A glutamate near the end of a helix, with a leucine and a proline just beyond it, marked this site on a helix-turn-helix domain-containing protein from Enterobacteriaceae. The binder was an antibody Fv. All structures and changes in binding described here came from computation, not measurement.

Target sequence: MAASPDIIKNNLEAIWELPENERSQISVFKFILSRSSISRSSLNKVLKDLNDGGYINIHRGKLLNIKNLPLKY

Starting binder: VH: QVHLEESGGGLVKPGGSLRLSCVASGFTFSDHFMSWIRQAPGKGLEWLSYIGRTGRFISNADSMKGRFTISRDNARSSLYLQVHSLRVEDTAVYYCARLDFFPETAVIVPRHWGQGTLVTVSS VL: QSALTQPPSASGTPGQRVTISCSGSSSDTGIQSVHWYQQLPGTAPKLLIYSNSNRPSGVPDRFSGSRSGTSASLAISGLRSEDEADYYCAALDSSGTYTVFGTGTKVTVL

The predicted pose of the binder on its target:
Amino acid sequence: MAASPDIIKNNLEAIWELPENERSQISVFKFILSRSSISRSSLNKVLKDLNDGGYINIHRGKLLNIKNLPLKY
Amino acid sequence: QVHLEESGGGLVKPGGSLRLSCVASGFTFSDHFMSWIRQAPGKGLEWLSYIGRTGRFISNADSMKGRFTISRDNARSSLYLQVHSLRVEDTAVYYCARLDFFPETAVIVPRHWGQGTLVTVSS
Amino acid sequence: QSALTQPPSASGTPGQRVTISCSGSSSDTGIQSVHWYQQLPGTAPKLLIYSNSNRPSGVPDRFSGSRSGTSASLAISGLRSEDEADYYCAALDSSGTYTVFGTGTKVTVL
């Protein structure tokens, strides 16, 4: 099983690859929890770390930007 | 009308290579995730790979093991699968599929499929 | 990677209801959002059900899907001869990254 940060990274990149009008309709949190078995607490921790590190920008649950998301986390 | 037409299959010896192509029409190709799925004769479906609309996101099955490479050319509305080091067990019909996004359930699933192109690996 | 388990075959007479099960290897694998495909002989698969129970436009309401626990089910009510086909379930693995298909069920109309 892939590590939790790798699961979250792959799903964030999948969200980013949707057209903007589709991306704007989804909560990052809901999207990742509904399609993977990652725990809510693990998801929260990794998203916070990525946001604090400047790799993503999430506002009111929506993914606004991804910057230099590393291939290895 | 959504149309996907695969090509590039054929007979090849073990160790050989092929490049499979899928030409899309009837929709905005660059708005969609695309996928390759294969089916060995008399067997079930096997997902191989999918690629996001810009090509930045790629997800590959373990069965590809670095021998298969998915790519897309949005200017030509085309999806590709480069297959190397072919083995007899790679014999299958290879399908190109367009994934649709269903916002109520937040899923991206293969919905529109081409007719497939047959790859036969035989010595 | 493991496949989702389906019975290899199912059968019924015209007008009957046929059900097909789909199960993962554990409660944490691939069963959260299950899709179903019909493959008529010699043709590409057709999406019948997405996200457990939703029918895309153009799919008759005699096809229905459900999920309970680690298992999903496709039901075909009012069975017709044109329903004779192979049926596959599909889901994402527990990472949400890889698609896994079921082993397939051949439905025969007697």
């Amino acid at each position: 099983m892939a590590a939790s940060p790798d699961i979250i990274k792959n799903n964030l990149e999948a969200i980013w690859e949707l057209p903007e009008n589709e991306r704007s309709q989804i909560s990052v949190f809901k999207f990742i929890l509904s399609r993977s078995s990652i725990s809510r607490s693990s998801l929260n921790k990794v998203l916070k770390d990525l946001n604090d590190g400047g790799y993503i920008n999430i506002h009111r649950g929506k993914l606004l930007n991804i910057k230099n998301l590393p291939l290895k986390y | 009308q959504v149309h996907l037409e695969e090509s590039g299959g054929g007979l090849v010896k073990p160790g050989g290579s092929l490049r499979l192509s899928c030409v899309a029409s009837g929709f905005t190709f660059s708005d969609h995730f695309m996928s390759w799925i294969r089916q060995a004769p008399g067997k079930g479906l096997e997902w191989l790979s999918y690629i996001g609309r810009t090509g930045r996101f790629i997800s590959n099955a373990d069965s590809m093991k670095g021998r298969f490479t998915i790519s897309r050319d949005n200017a030509r509305s085309s999806l590709y699968l480069q297959v190397h080091s072919l083995r007899v067990e790679d014999t299958a019909v290879y399908y190109c599929a367009r994934l649709d996004f269903f916002p109520e359930t937040a899923v991206i699933v293969p919905r529109h499929w081409g007719q497939g192109t047959l790859v036969t690996v035989s010595s | 990677q493991s496949a989702l388990t389906q019975p290899p075959s199912a059968s019924g007479t015209p007008g009957q209801r046929v059900t097909i099960s789909c199960s993962g290897s554990s409660s944490d694998t691939g069963i959260q959002s299950v899709h179903w495909y019909q493959q008529l002989p010699g043709t590409a698969p057709k999406l019948l059900i997405y996200s457990n129970s939703n029918r895309p436009s153009g799919v008759p309401d005699r096809f229905s899907g459900s999920r309970s626990g680690t298992s999903a089910s496709l039901a075909i009510s009012g069975l017709r001869s044109e329903d004779e086909a192979d049926y596959y379930c599909a889901a994402l693995d527990s990472s949400g990254t890889y698609t896994v298909f079921g082993t397939g069920t051949k439905v025969t109309v007697l």

Numbering runs sequentially along each chain. Binder residues are marked heavy or light, and unmarked residues belong to the target.

In the starting model, heavy R53 and heavy T54 hydrogen-bonded to that glutamate, E17, while heavy F33 and heavy F57 lay against its helix. CDR-H3 covered the hydrophobic L18, I26 and F31, and CDR-L3 reached R35 and S37. Each mutant was made from, and compared with, the best design so far, called the template.

As a result of light L92D, predicted affinity was neither gained nor lost. The leucine, in CDR-L3, had rested against R35, and the aspartate kept that contact and added a salt bridge. The cost of taking water away from both charges may have offset their attraction. The template stayed the same.

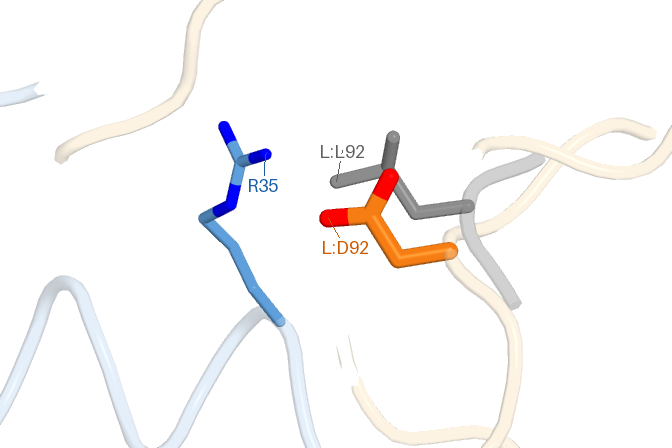
Light L92D beside R35, with the old side chain in gray, the new one in orange and the target's residues in blue. Throughout, dashed lines are the polar contacts of just the one model drawn; some don't hold up in repeat predictions, and the text doesn't count them.

Following light G96K, the binder was predicted to bind more weakly. This CDR-L3 glycine had made a backbone-to-backbone hydrogen bond with R35, and with lysine the complex could not be placed reliably. Glycine permits close approaches and unusual backbone angles, which this loop may have needed. The edit was dropped.

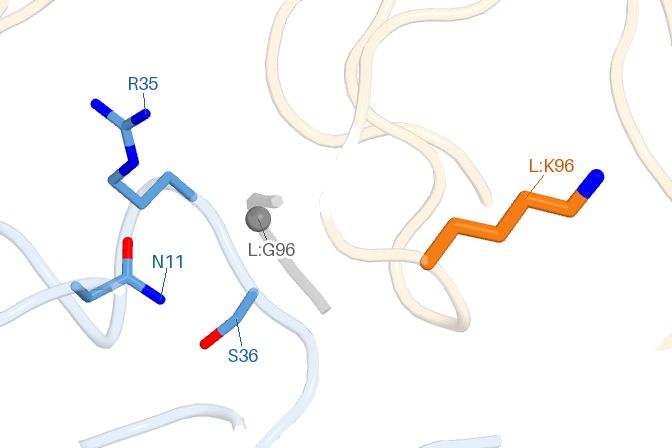
Light G96K, laid onto the earlier design's pose, with N11, R35 and S36.

In the light S94G mutant, modelled recognition of the target equalled that of the template. Glycine lost the serine's contact with M1 but preserved the main-chain hydrogen bond to S37, suggesting that the side chain at this CDR-L3 position contributed little. Serine was retained.

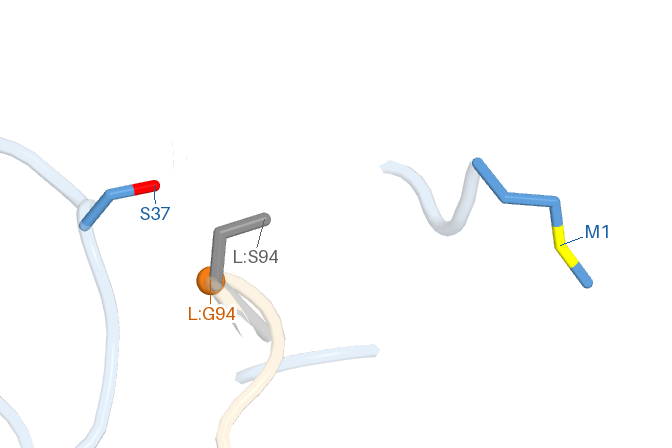
Light S94G with M1 and S37.

The mutant combining heavy R53V and light G96Q showed far poorer predicted binding. The arginine, in CDR-H2, had hydrogen-bonded to E17 through both its backbone and its side chain, and had leaned on P19. Valine has no side-chain donor, and glutamine added bulk where the glycine had met R35. No dependable pose emerged, either edit could have been responsible, and both were discarded.

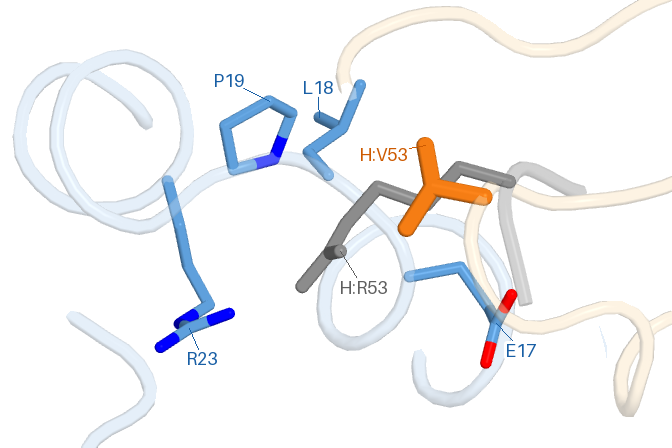
Heavy R53V with E17, L18, P19 and R23.

As a result of heavy R53M alone, much of the predicted affinity was lost, and the binding pose was again uncertain. Methionine is long and would remove the like charge near R23, but it cannot donate a hydrogen bond to the E17 backbone. That bond probably mattered more than any repulsion, and the arginine stayed.

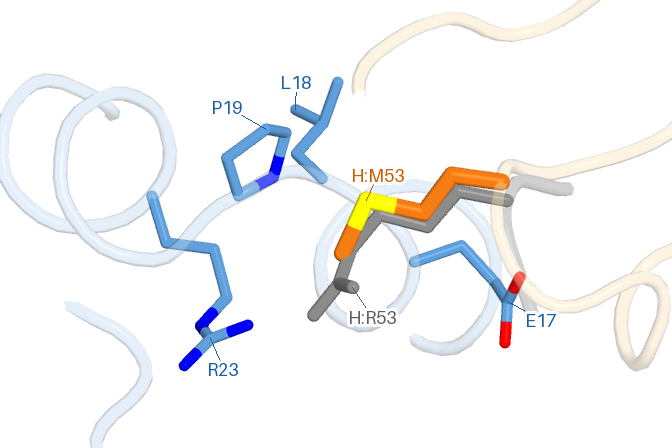
Heavy R53M with E17, L18, P19 and R23.

Following heavy F33W and heavy F101L, the binder was expected to bind about as strongly as before. In CDR-H1, tryptophan kept the phenylalanine's contacts with A14, E17 and L18 and added a hydrogen bond to the E17 backbone. In CDR-H3, leucine held on to E22 and I26 but lost L18. A gain and a loss may have cancelled, or both edits may have been neutral. Neither was kept.

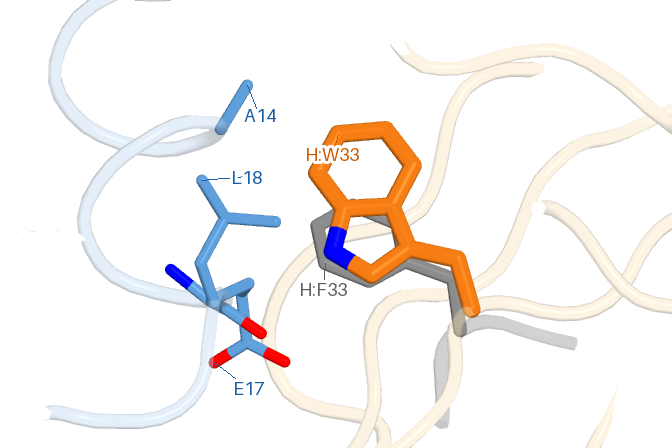
Heavy F33W with A14, E17 and L18.

In the mutant carrying heavy I108F and light L92D, predicted recognition was improved over the template. The CDR-H3 isoleucine had touched L18 and F31, whereas phenylalanine spanned L18 and R35, its flat ring suiting both a leucine and the face of an arginine. The aspartate made no lasting contact this time. Elsewhere, heavy R56 engaged W16, E17 and the K67 backbone, while light S94 lost its bond to S37. The earlier neutral result for light L92D pointed toward the phenylalanine, although it was never tested alone. Both edits entered the template.

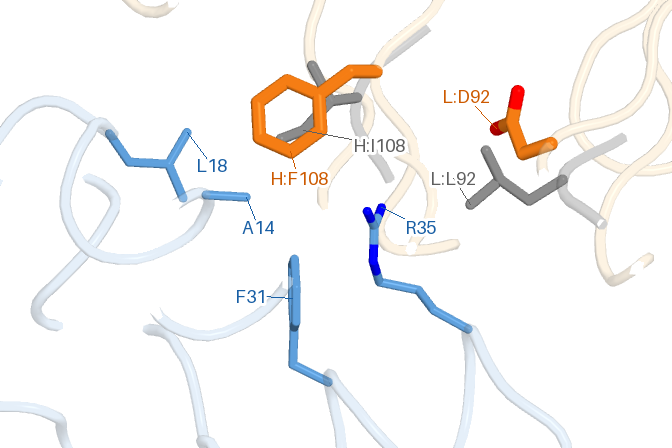
Heavy I108F and light L92D with A14, L18, F31 and R35.

The mutant with heavy F57H and light T29S showed essentially unchanged binding in the prediction. Histidine lay along N10, E13 and E17 as the CDR-H2 phenylalanine had, also touched A14, and hydrogen-bonded to E13. Meanwhile heavy R56 lost its salt bridge with E13, so one polar interaction may simply have replaced another. The CDR-L1 threonine had only grazed S37, and serine made no persistent contact. The template was left alone.

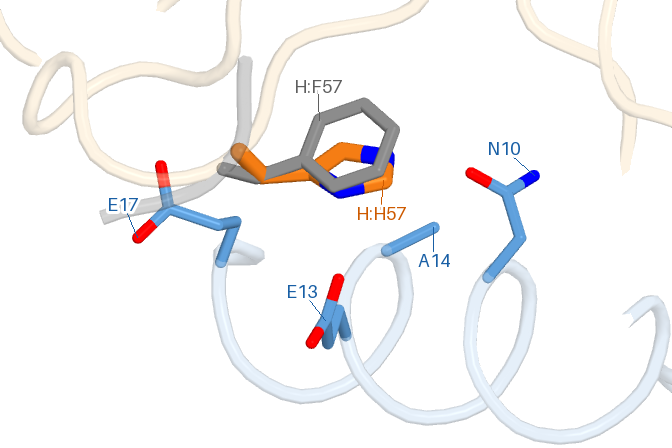
Heavy F57H with N10, E13, A14 and E17.

As a result of heavy A106L and light Q32K, predicted affinity was gained. The CDR-H3 alanine had contacted F31 and R35, while leucine lay against K30 and F31, a plausible fit for a larger nonpolar group beside a ring and a lysine's hydrocarbon stem. The CDR-L1 glutamine had rested on R35 and S36, but lysine only brushed the stretch from L33 to S36. Heavy F108 also reached F31, and light S94 and light G96 regained their backbone bonds to S37 and R35. The benefit could not be assigned to either edit, and both were carried forward.

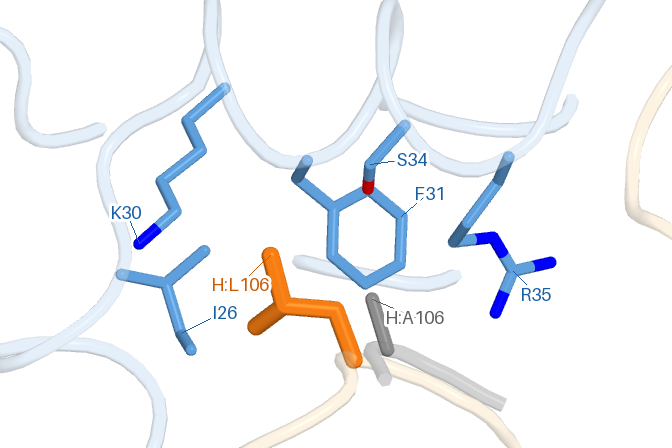
Heavy A106L with I26, K30, F31, S34 and R35.

Following heavy F102Y, the binder was predicted to bind about as strongly as before. Neither ring made regular contact with the target from this CDR-H3 position, so the added hydroxyl apparently had nothing to engage. The edit was not adopted.

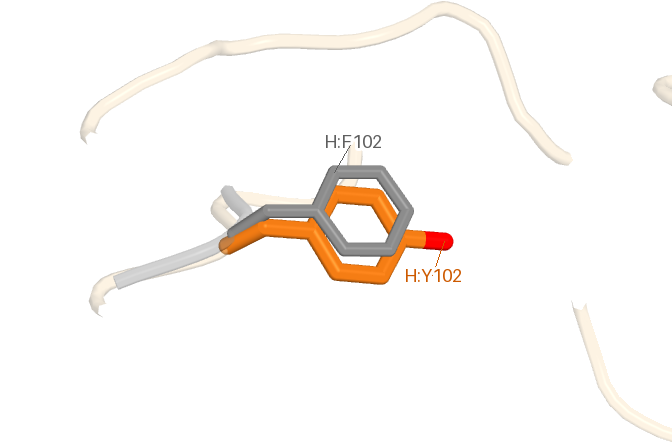
Heavy F102Y, with no target residue close enough to be drawn.

In the mutant pairing heavy F101L with light T97I, computed recognition was far poorer than in the template. The phenylalanine had by now been bridging L18, I26 and F31, and leucine reached only L18. Isoleucine in CDR-L3 touched N10 as threonine had, though without a hydroxyl, and heavy R56 lost hold of E13 and K67. Thinner coverage of the hydrophobic patch was a plausible cause. However, heavy F101L had been tolerated alongside heavy F33W in an earlier template, so the surroundings or the light-chain edit may have mattered. Both were dropped.

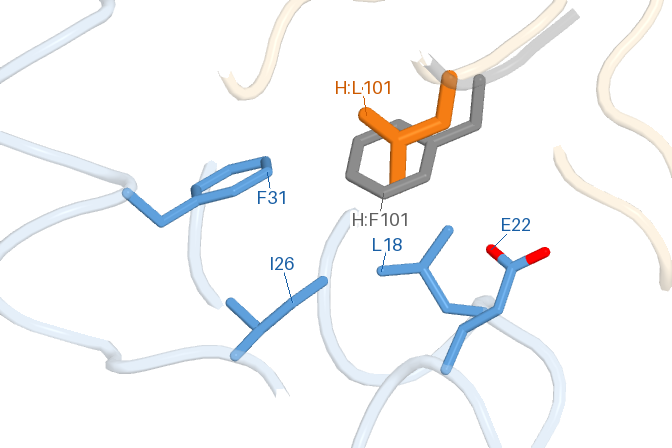
Heavy F101L with L18, E22, I26 and F31.

The mutant with heavy F33V and heavy F57N showed much poorer predicted binding. Valine kept E17 but lost A14, and asparagine touched only E13 where the ring had also covered N10, A14 and E17. Heavy R53 slipped off L18 and P19, and heavy T54 lost a backbone bond to E17. Shrinking both aromatics probably left the helix poorly supported, though their shares could not be separated. The template kept both rings.

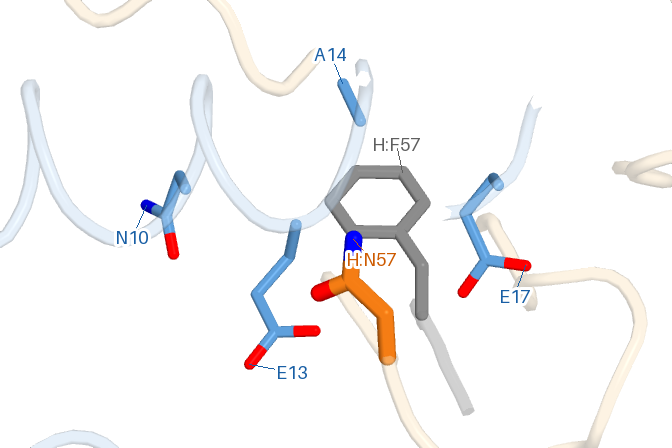
Heavy F57N with N10, E13, A14 and E17.

As a result of heavy R53K, predicted affinity fell sharply. The arginine had hydrogen-bonded to E17 and lain across L18 and P19, while the lysine mutant gave no trustworthy pose. Positive charge alone was evidently insufficient, and arginine's flat, hydrogen-bonding end group seemed the likelier asset. The edit was rejected.

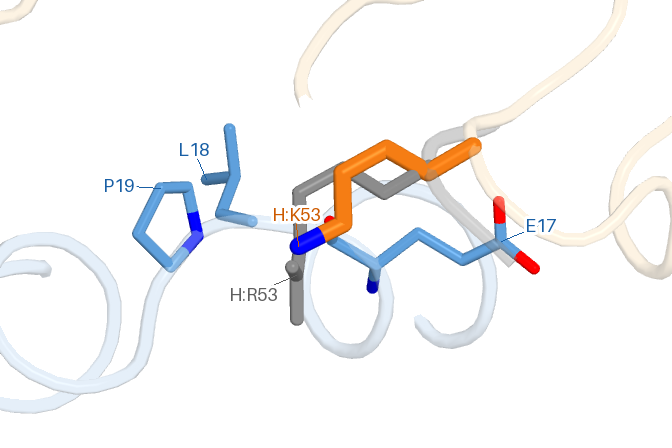
Heavy R53K with E17, L18 and P19.

Following heavy P110F, the binder was predicted to bind more strongly. Neither proline nor phenylalanine made sustained contact with the target, so direct contacts did not explain the result. Heavy F33 gained L18 and heavy L106 gained I26, while heavy F57 lost N10. Replacing the rigid proline may have let CDR-H3 settle differently. This mutant became the template.

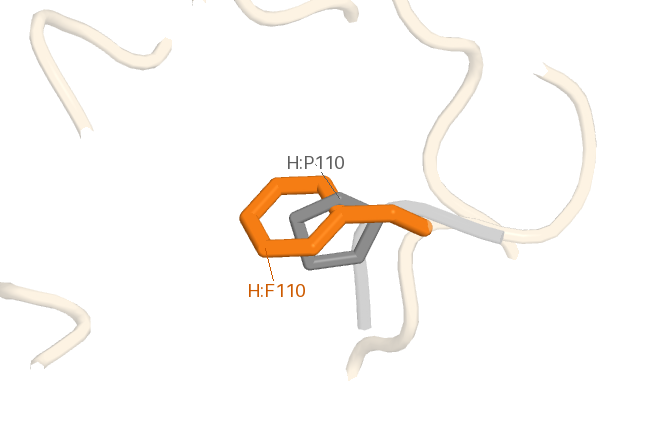
Heavy P110F, with no target residue near enough to be shown.

In the mutant with heavy F57W and light D93N, modelled recognition was poorer than in the template. Tryptophan still covered E13, A14 and E17 and added hydrogen bonds to N10, but the position lost its backbone bond to E17. So did heavy G55, and heavy R56 lost its salt bridge with E13. In CDR-L3, aspartate and asparagine alike only skimmed R35. The larger ring may have displaced CDR-H2, or removing a negative charge near R35 may have hurt. Neither edit was retained.

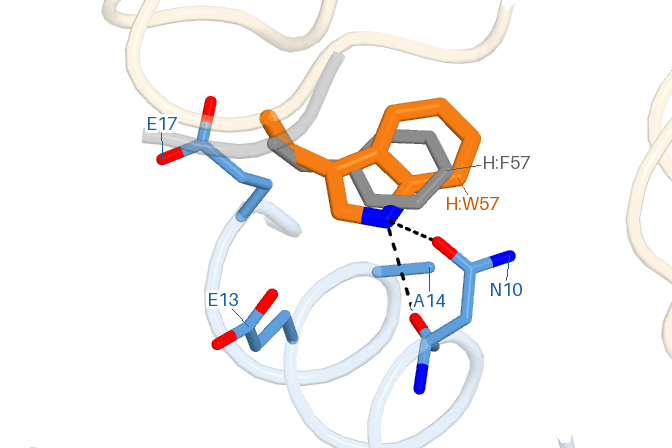
Heavy F57W with N10, E13, A14 and E17.

The heavy R53H mutant showed poorer predicted binding, though the drop was milder than with methionine or lysine. Histidine preserved the hydrogen bonds to E17 and the contact with L18, but no longer reached P19, and heavy R56 lost E13, W16 and K67. A flat, nitrogen-bearing ring seemed able to imitate part of arginine's role while lacking its length. Arginine remained in the template.

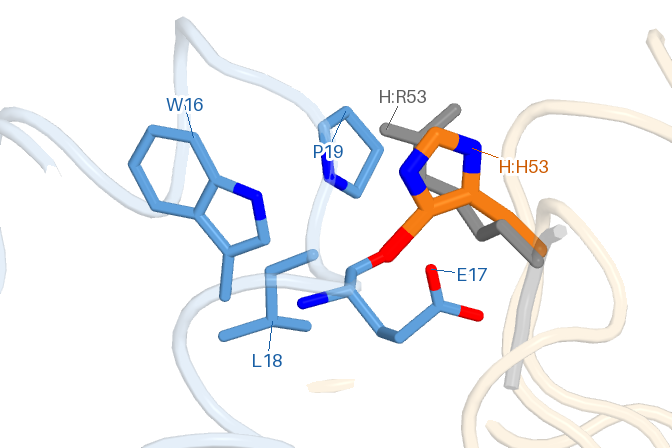
Heavy R53H with W16, E17, L18 and P19.

As a result of heavy F57K and heavy L106G, a great deal of predicted affinity was lost. Lysine formed a salt bridge with E13 and a hydrogen bond to N10, but gave up A14 and the backbone bond to E17, while heavy R56 lost its own bridge to E13. Glycine barely reached F31 and R35, where leucine had covered I26, K30 and F31. The new polar contacts apparently could not make up for the lost packing at the two positions, and both edits were discarded.

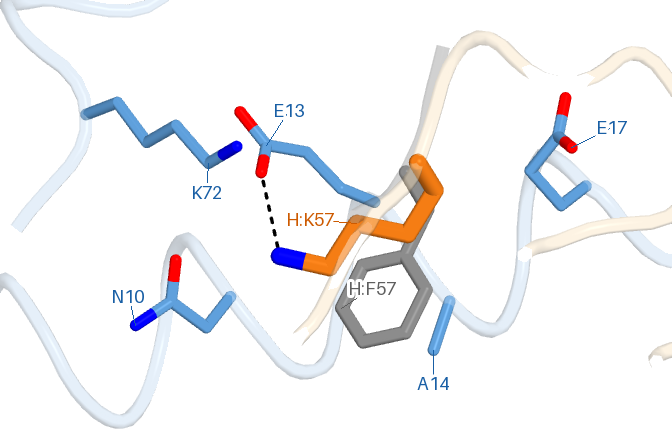
Heavy F57K with N10, E13, A14, E17 and K72.

The best design overall carried heavy A106L, heavy I108F, heavy P110F, light Q32K and light L92D. It was predicted to bind far better than the starting antibody, and its interface was modelled with confidence.

Final binder: VH: QVHLEESGGGLVKPGGSLRLSCVASGFTFSDHFMSWIRQAPGKGLEWLSYIGRTGRFISNADSMKGRFTISRDNARSSLYLQVHSLRVEDTAVYYCARLDFFPETLVFVFRHWGQGTLVTVSS VL: QSALTQPPSASGTPGQRVTISCSGSSSDTGIKSVHWYQQLPGTAPKLLIYSNSNRPSGVPDRFSGSRSGTSASLAISGLRSEDEADYYCAADDSSGTYTVFGTGTKVTVL

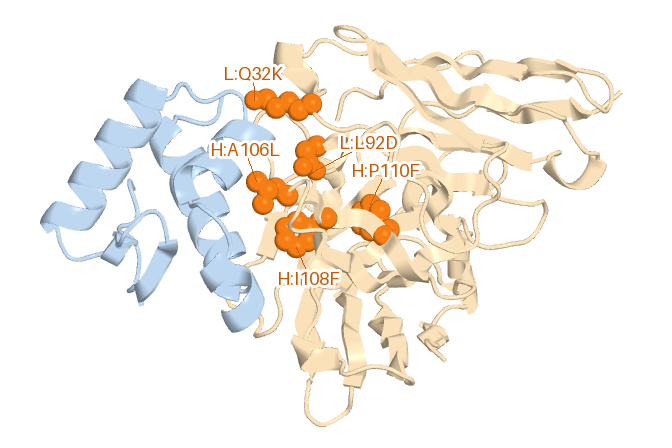
The whole final complex, with the target in pale blue, the binder in pale orange and the side chains that differ from the start as orange spheres.

The predictions favored a binder that wrapped E17 in hydrogen bonds from heavy R53 through heavy F57. Arginine at heavy 53 was the clearest requirement, with histidine only a partial substitute. Aromatic rings at heavy 33 and heavy 57 suited the helix around A14, with phenylalanine or histidine tolerated at the latter. Large nonpolar side chains, as in heavy F101, heavy L106 and heavy F108, were favored over L18, I26 and F31, helped indirectly by phenylalanine at heavy 110. CDR-L3 held R35 and S37 largely through its backbone, with glycine preferred at light 96, although light D92 also paired with R35 in the final model. The changes to avoid were replacing heavy R53, adding bulk at light 96, and giving up hydrophobic coverage for an extra hydrogen bond or salt bridge.